The target is a transglycosylase SLT domain-containing protein from Rhodospirillales.

Target sequence: MIAAALLACAANVAPITLEAVMRVESGGNPLAINVNQLSGPQPHPATLADAVAAAQSYVARGYSVDLGLMQVNSRNLAALGVTIEEVLDPCANVKAGAAILTANYAEAVRSRGEGQGALQAALSAYNTGSFYQGFENGYVARYYGSGGIPALAGGVQQASLTAAAVKHAALPPPPNPYTADTQVFVREVSNLDPQ

Starting nanobody, numbered sequentially along the chain: QVKLEESGGGLVQAGGSLRLSCAASGRTSSLSSSGWFRQTPGKERELVAAISWSGRTTHYADSVKGRFTISRDNAKSTVYLQMNSLKPEDTAVYYCAALDSVTLEEYWGPGTQVTVSS

Modelled complex:
Amino acid sequence: MIAAALLACAANVAPITLEAVMRVESGGNPLAINVNQLSGPQPHPATLADAVAAAQSYVARGYSVDLGLMQVNSRNLAALGVTIEEVLDPCANVKAGAAILTANYAEAVRSRGEGQGALQAALSAYNTGSFYQGFENGYVARYYGSGGIPALAGGVQQASLTAAAVKHAALPPPPNPYTADTQVFVREVSNLDPQ
Amino acid sequence: QVKLEESGGGLVQAGGSLRLSCAASGRTSSLSSSGWFRQTPGKERELVAAISWSGRTTHYADSVKGRFTISRDNAKSTVYLQMNSLKPEDTAVYYCAALDSVTLEEYWGPGTQVTVSS
């Protein structure tokens, strides 16, 4: 069960999109830990303290670790300005994951225009860092089976199908996920400030 | 169980300030994120501010940003909302909420009335 208070922590992302990502990534488990490339059994912490300790231990041993509701990867934490302990807080986790998705979406829009195509590319990059590989590995498809994401209201048509939408000659600046004003992410409250 | 109780509400003139407190009692060691919400009659409850357990991550509704500050004192199991430059539009019942770190169960206080006169 996903609390209404968590959806408010990332109001720049539509509630149905946030619910889908949490379902796909963690099954709604705020203590979910996934240690990437671990050959042994994954940890299953029963308390926040145990989750923090396990994550800190594996990161100290050189593993990357996916953390919490949105499965925020430990290698993103420095750029997000949060610690392992902080990102395992439910609100902090959802805010961090939404920031990553928003940045991916803003970047995808540069070549594809606003709309479902850019959202799907952003979801691909959320899992893989690539606008393409999440389609190939089946990650994006998980959102469109029995628990798929419905089309966003007022969706922006395929500006990415025009030559003007393909603005790819120079490396784009990193998007600011808190200043992006996109119709794909339903804005039920005011924009988030990343500070 | 966890019990939340707000205090510090009341009547204040526009431009004034109030400080709300939300004291938690019971099994508070499992709490994580906390927040303040508000509701006027006939409208849906809206987020005002949220804060992580550590206090390092905060979030504010645009309508209050720059005027309100959320903070917490975990030694006192208390979350605060400092409300400055109050406007008549801030008139509402203010509720505090907290989340369980494991189950995400929501705990809510009974609310405190804030009334801002013009």

All structures and outcomes here are model predictions, and none has been checked by experiment.

## Trial 1: Ser32Ile/Ser33Arg

In the binder's CDR1, Ser32 rests against target Pro90, while Ser33 hydrogen-bonds to Asp89 and the backbone of Cys91. The predicted outcome of Ser32Ile/Ser33Arg is a large loss of binding. The variant has no reliable placement on the target, so its contacts are unknown. Arginine might seem a natural partner for aspartate, but it probably cannot fit where a small hydroxyl sits. The starting design remains the parent sequence.

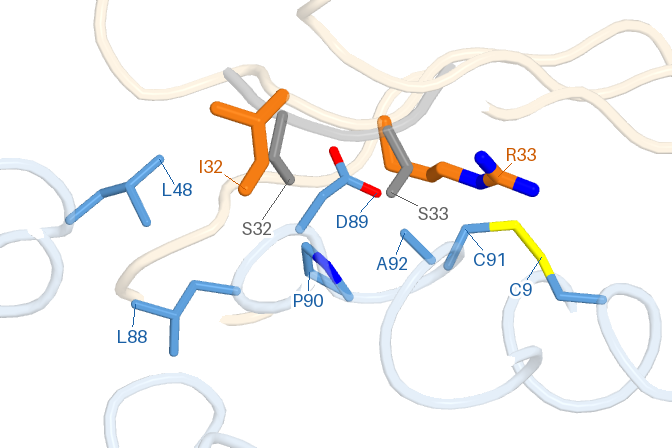
Ser32Ile/Ser33Arg is overlaid on the parent's pose near target Asp89, Pro90 and Cys91, with old side chains gray, new ones orange and target residues blue. The close-ups each come from a single predicted structure, whose polar contacts are dashed; only those that persist from model to model count as bonds in the text.

## Trial 2: Ser101Gly/Glu106Asp

In CDR3, Ser101 grazes target Pro30, Leu31 and Leu48, and Glu106 lies against Ala3 and hydrogen-bonds to the Ala4 backbone. Under Ser101Gly/Glu106Asp, predicted binding is much worse, with no dependable pose. Aspartate keeps the charge but may be too short to reach that backbone, and glycine could loosen the loop.

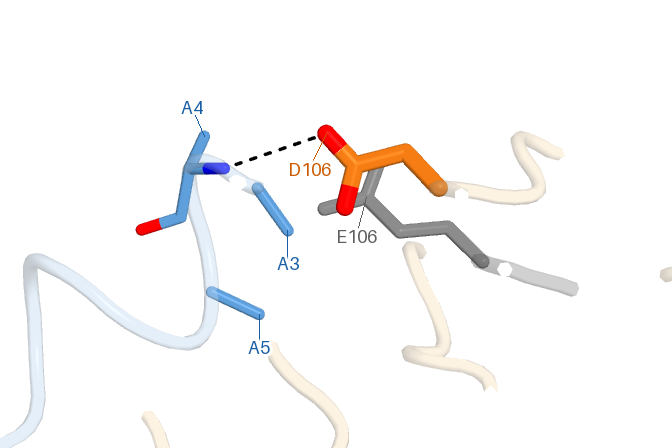
Glu106Asp is shown beside target Ala3, Ala4 and Ala5.

## Trial 3: Thr57Asp/Glu106Pro

Thr57, in CDR2, hydrogen-bonds to target Glu86 through both backbone and side chain and touches Ala92; Glu106 meets target Ala3 and Ala4. For the Thr57Asp/Glu106Pro variant, we'd expect binding to be far weaker than the parent's. No convincing complex emerges. Aspartate would bring a negative charge up to Glu86, and proline has no polar side chain to offer Ala4, so either could be responsible.

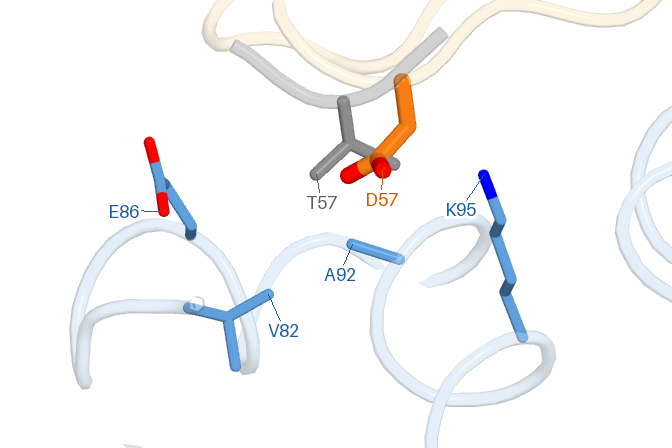
Thr57Asp is shown with target Val82, Glu86, Ala92 and Lys95.

## Trial 4: Ser32Val/Ser101Thr

Ser32 contacts target Pro90, and Ser101 brushes Pro30, Leu31 and Leu48. The computed outcome of Ser32Val/Ser101Thr is a steep drop in binding.

Val32 still touches Pro90, which Thr101 now grazes and binder Leu99 also reaches. However, binder Val102 loses target Leu31, and binder Leu104 loses Leu69 and Pro90. The added branching seems to disturb CDR3's hydrophobic packing, a reminder to look beyond the mutated residues.

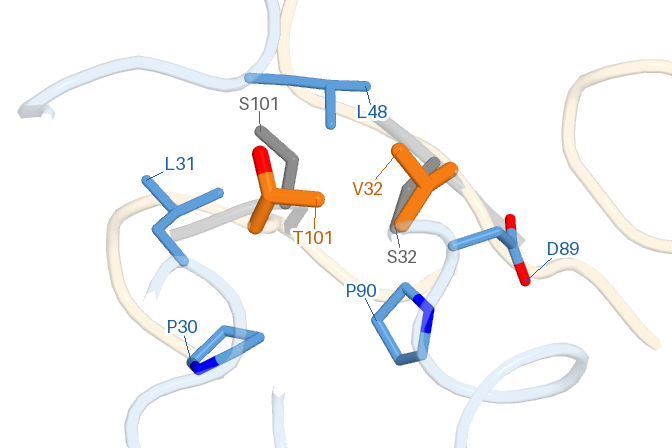
Ser32Val/Ser101Thr is shown with target Pro30, Leu31, Leu48 and Pro90.

## Trial 5: Ser33Asn/Leu99Met

Ser33 bonds to target Asp89 and Cys91, and Leu99 in CDR3 leans on target Leu6. Under Ser33Asn/Leu99Met, modelled binding is far worse, and the binder's position is uncertain. Both mutations look conservative, but an amide needs more room and a different bonding geometry than a hydroxyl. The more flexible methionine may contribute too.

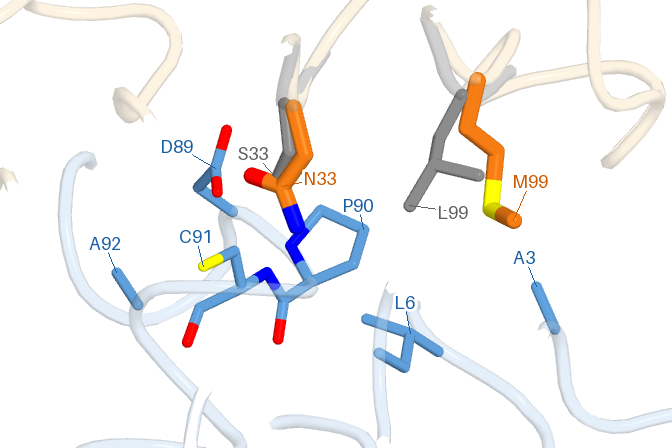
Ser33Asn/Leu99Met is overlaid on the parent's pose near target Leu6, Asp89 and Cys91.

## Trial 6: Ala50Leu/Ser52Asn

In CDR2, Ala50 lightly touches target Cys9 and Cys91, while Ser52 hydrogen-bonds to Glu86 and sits against Asp89. For this variant, we'd expect much weaker binding than the parent's. No trustworthy pose results. Both side chains grow, so crowding is plausible: a light contact does not necessarily mean there is space to fill.

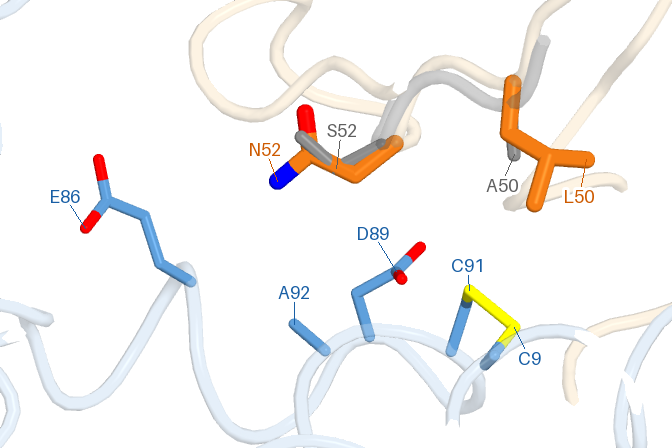
Ala50Leu/Ser52Asn is shown with target Cys9, Glu86, Asp89 and Cys91.

## Trial 7: Arg56Gln/His59Asn

Also in CDR2, Arg56 skims target Thr83 and Glu86, and His59 hydrogen-bonds to the Ala8 backbone. The predicted outcome of Arg56Gln/His59Asn is a gain in binding.

Gln56 settles against Glu86, and Asn59 keeps the bond to Ala8. Arginine was making little use of the nearby acid, so the shorter glutamine may simply fit better, although neither mutation is tested alone. This variant becomes the parent sequence.

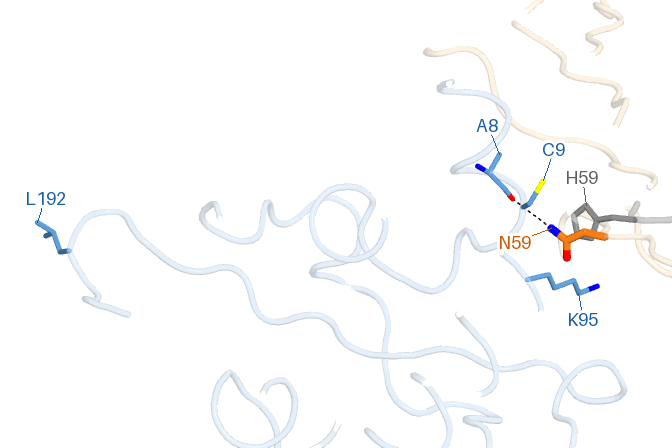
His59Asn is shown with target Ala8, Cys9 and Lys95.

## Trial 8: Thr57Asp/Asn59Tyr

Thr57 contacts target Glu86 and Ala92, and Asn59 bonds to the Ala8 backbone. Under Thr57Asp/Asn59Tyr, predicted binding is much worse, with no reliable arrangement of the chains. Asp57 has now fared badly with different partners, which supports the idea of repulsion from Glu86, though tyrosine's bulk could also matter.

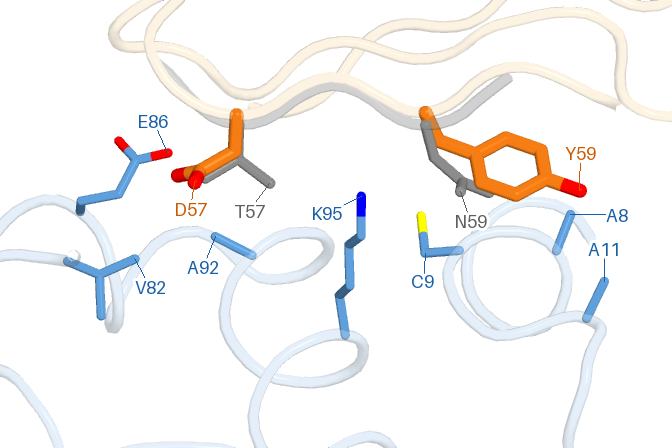
Thr57Asp/Asn59Tyr is overlaid on the parent's pose near target Ala8, Glu86, Ala92 and Lys95.

## Trial 9: Trp53Asn/Thr57Arg

Trp53, in CDR2, hydrogen-bonds to target Asp89 through its own backbone, and Thr57 engages Glu86 and Ala92. We'd expect this variant to bind far more weakly than the parent. Its placement is unresolved. A positive charge at 57 offers no rescue in this pairing, suggesting that threonine's compact shape and hydroxyl matter more than charge. Losing the ring at 53 is another possible cause.

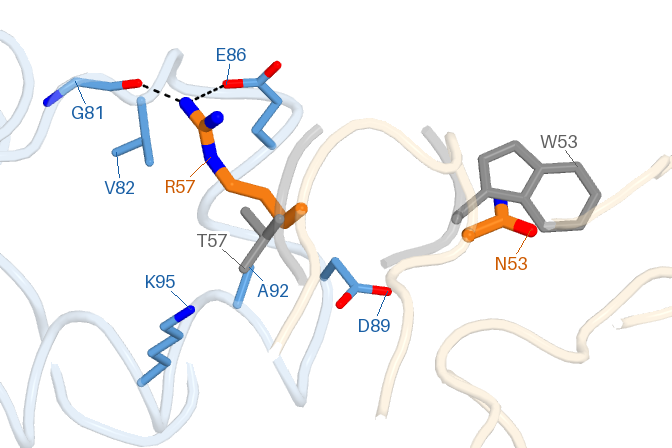
Trp53Asn/Thr57Arg is shown with target Glu86, Asp89 and Ala92.

## Trial 10: Ser33Arg/Asn59Phe

Ser33 bonds to target Asp89 and Cys91, and Asn59 to Ala8. The modelled outcome of Ser33Arg/Asn59Phe is a major loss of binding, without a credible pose. Arg33 also featured in trial 1 and is the likelier culprit, so this says little about phenylalanine at 59.

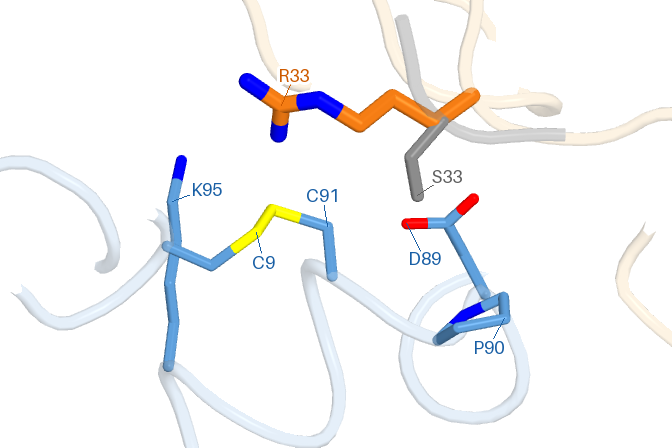
Ser33Arg is shown with target Asp89, Pro90 and Cys91.

## Trial 11: Trp53Tyr/Asn59Leu

The Trp53 backbone bonds to target Asp89, and Asn59 bonds to the backbone of Ala8. Under Trp53Tyr/Asn59Leu, predicted binding is better.

Tyr53 preserves the backbone bond. Leu59 gives up the Ala8 bond and instead nestles against target Cys9 and Lys95. Cysteine and the hydrocarbon stem of lysine both suit leucine, and this packing may outweigh a hydrogen bond that water could equally supply. Both mutations carry forward into the new parent sequence.

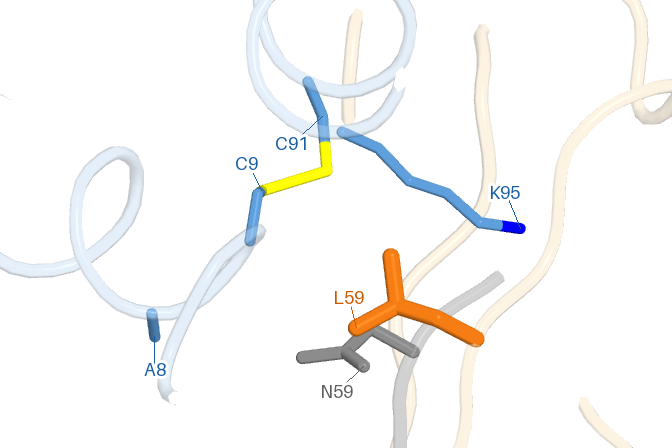
Asn59Leu is shown with target Ala8, Cys9, Cys91 and Lys95.

## Trial 12: Ala50Ser/Tyr53Trp

Ala50 just reaches target Cys91, and the Tyr53 backbone bonds to Asp89. For the Ala50Ser/Tyr53Trp variant, we'd expect binding to be weaker than the parent's. Ser50 and Trp53 make the same contacts as before, so these do not explain the decline. Tyrosine may be preferable at 53, or a hydroxyl unwelcome at 50.

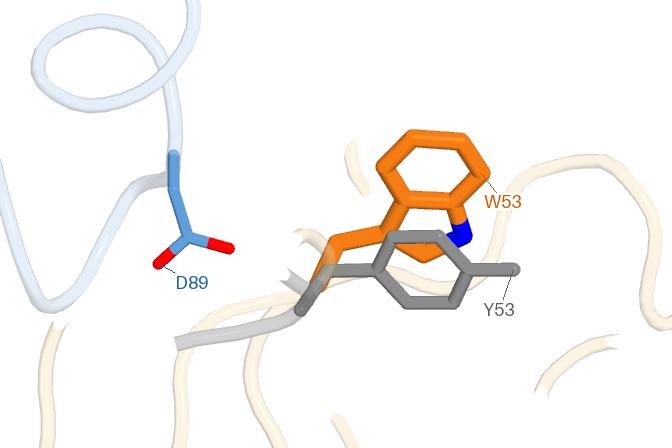
Tyr53Trp is shown beside target Asp89.

## Trial 13: Ser52His/Ser54Lys

Ser52 and Ser54 in CDR2 both hydrogen-bond to target Glu86, and Ser52 also touches Asp89. The predicted outcome of Ser52His/Ser54Lys is a sharp loss of binding. No dependable complex forms. Although histidine and lysine can pair with acids, they probably cannot reproduce the close approach of the serine hydroxyls.

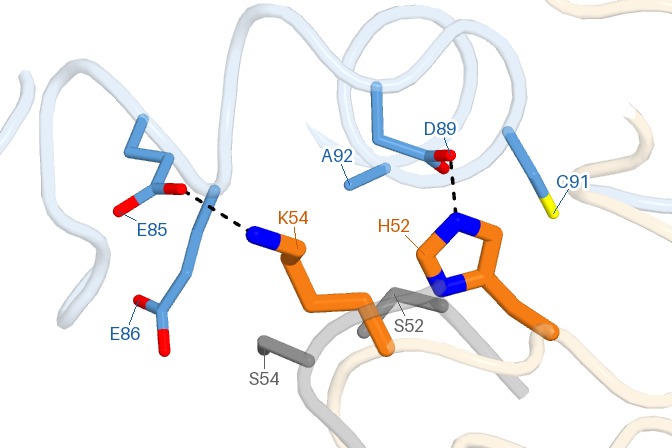
Ser52His/Ser54Lys is shown with target Glu85, Glu86 and Asp89.

## Trial 14: Ser30Asp/Leu59His

Ser30, in CDR1, has no lasting contact with the target, while Leu59 lies against Cys9 and Lys95. Under Ser30Asp/Leu59His, computed binding is worse.

Asp30 also makes no steady contact. His59 restores the Ala8 backbone bond and touches Cys9, but loses Lys95. Elsewhere, the binder's framework Phe37 loses target Ala8, and Glu106 loses a bond to the Ala5 backbone. As in trial 11, packing at 59 appears more valuable than the hydrogen bond, though Asp30's charge could play a part.

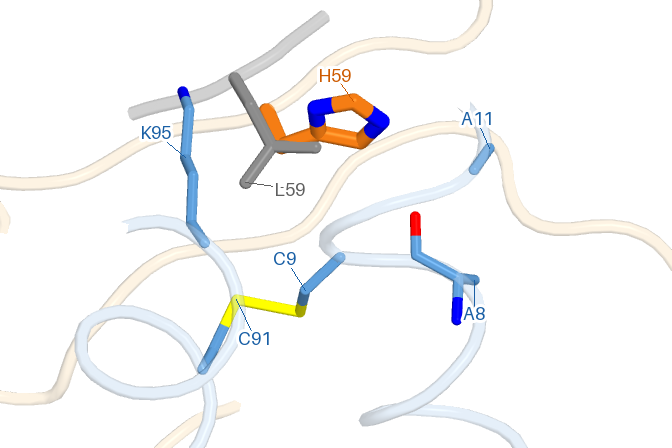
Leu59His is shown with target Ala8, Cys9 and Lys95.

## Trial 15: Ser33Ile/Tyr53Glu

Ser33 bonds to target Asp89 and Cys91, and the Tyr53 backbone also bonds to Asp89. We'd expect the Ser33Ile/Tyr53Glu variant to bind much more weakly than the parent. It cannot be placed with confidence. Isoleucine removes the hydroxyl, and glutamate adds negative charge near an acidic patch; either could be costly.

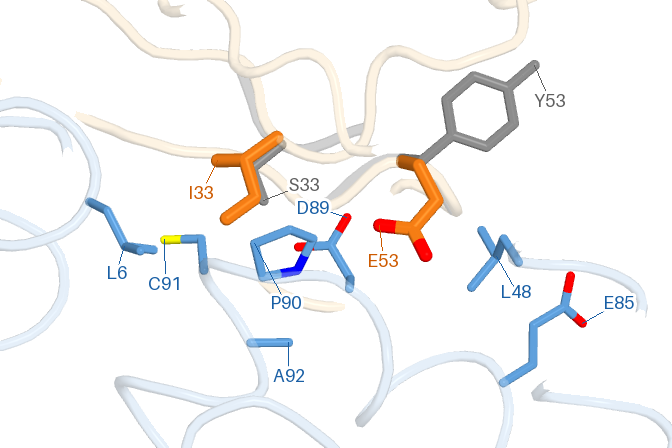
Ser33Ile/Tyr53Glu is overlaid on the parent's pose near target Glu85, Asp89 and Cys91.

## Trial 16: Ser33Val/Leu104Val

Ser33 engages target Asp89 and Cys91, while Leu104 in CDR3 tucks against Pro30, Leu69 and Pro90. The predicted outcome of Ser33Val/Leu104Val is a large loss of binding, with the pose left uncertain. Valine is fairly small but cannot supply serine's side-chain hydrogen bonds, and at 104 it may be too short to span the hydrophobic patch.

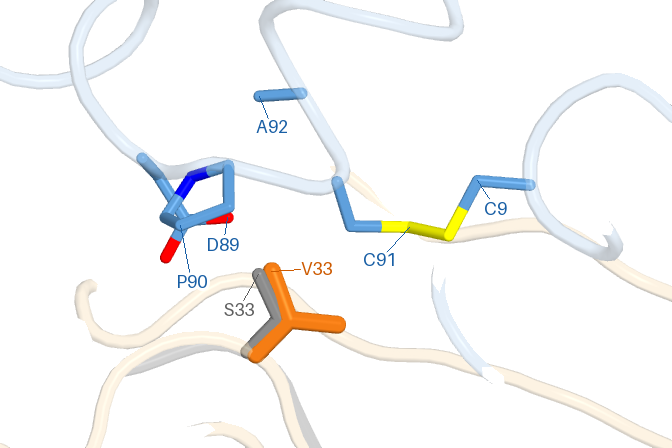
Ser33Val is overlaid on the parent's pose near target Asp89, Pro90 and Cys91.

## Trial 17: Leu99Ile/Ser101Asp

Leu99 touches target Leu6, and in this parent Ser101 rests on Leu48. Under Leu99Ile/Ser101Asp, modelled binding is far worse. Ile99 keeps Leu6 and adds Ala5, and Asp101 still meets Leu48, so lost contacts are not the explanation. One possibility is the cost of pulling a charged aspartate out of water to lie against leucine.

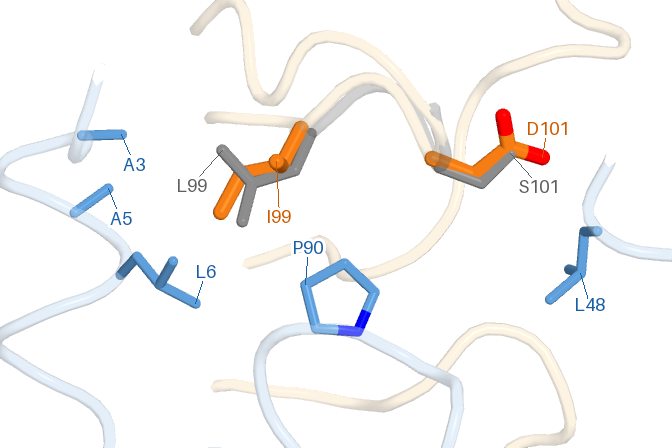
Leu99Ile/Ser101Asp is shown with target Ala5, Leu6 and Leu48.

## The best design

The best design comes from trial 11 and differs from the start by Trp53Tyr/Arg56Gln/His59Leu. Its predicted binding is far better than the starting nanobody's, and its interface is modelled with confidence.

Final sequence: QVKLEESGGGLVQAGGSLRLSCAASGRTSSLSSSGWFRQTPGKERELVAAISYSGQTTLYADSVKGRFTISRDNAKSTVYLQMNSLKPEDTAVYYCAALDSVTLEEYWGPGTQVTVSS

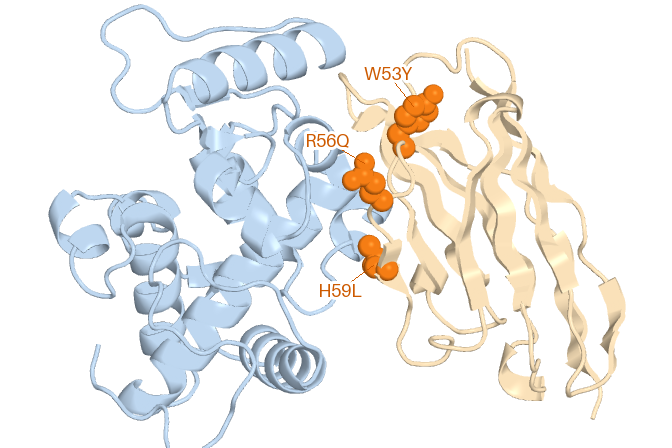
The whole final complex is shown with the target pale blue, the binder pale orange and the side chains that differ from the start as orange spheres.

## What this target wants

Mutations came in pairs, so preferences at single positions are inferences. The predictions favor small hydroxyl side chains around target Glu86, Asp89 and Cys91: binder Ser33, Ser52, Ser54 and Thr57. Every variant replacing one of these is predicted to bind far worse, even when the newcomer's charge complements the target. Nearby, the favored combination is Ala50, an aromatic residue at 53 (tyrosine in the best design), Gln56, and a hydrophobic Leu59 against target Cys9 and Lys95.

The predictions also favor preserving the nonpolar contacts. Binder Phe37, Leu47 and Leu99 cover the target helix at Ala5, Leu6 and Ala8, while Val102 and Leu104 meet Pro30, Leu31, Leu69 and Pro90. Serine appears to suit binder positions 32 and 101, and Glu106 supplies the length and polarity to reach the target backbone at Ala4 and Ala5.

They argue against extra bulk at the hydroxyl positions, acidic residues facing the target's acids or Leu48, and shortening Leu104 or Glu106.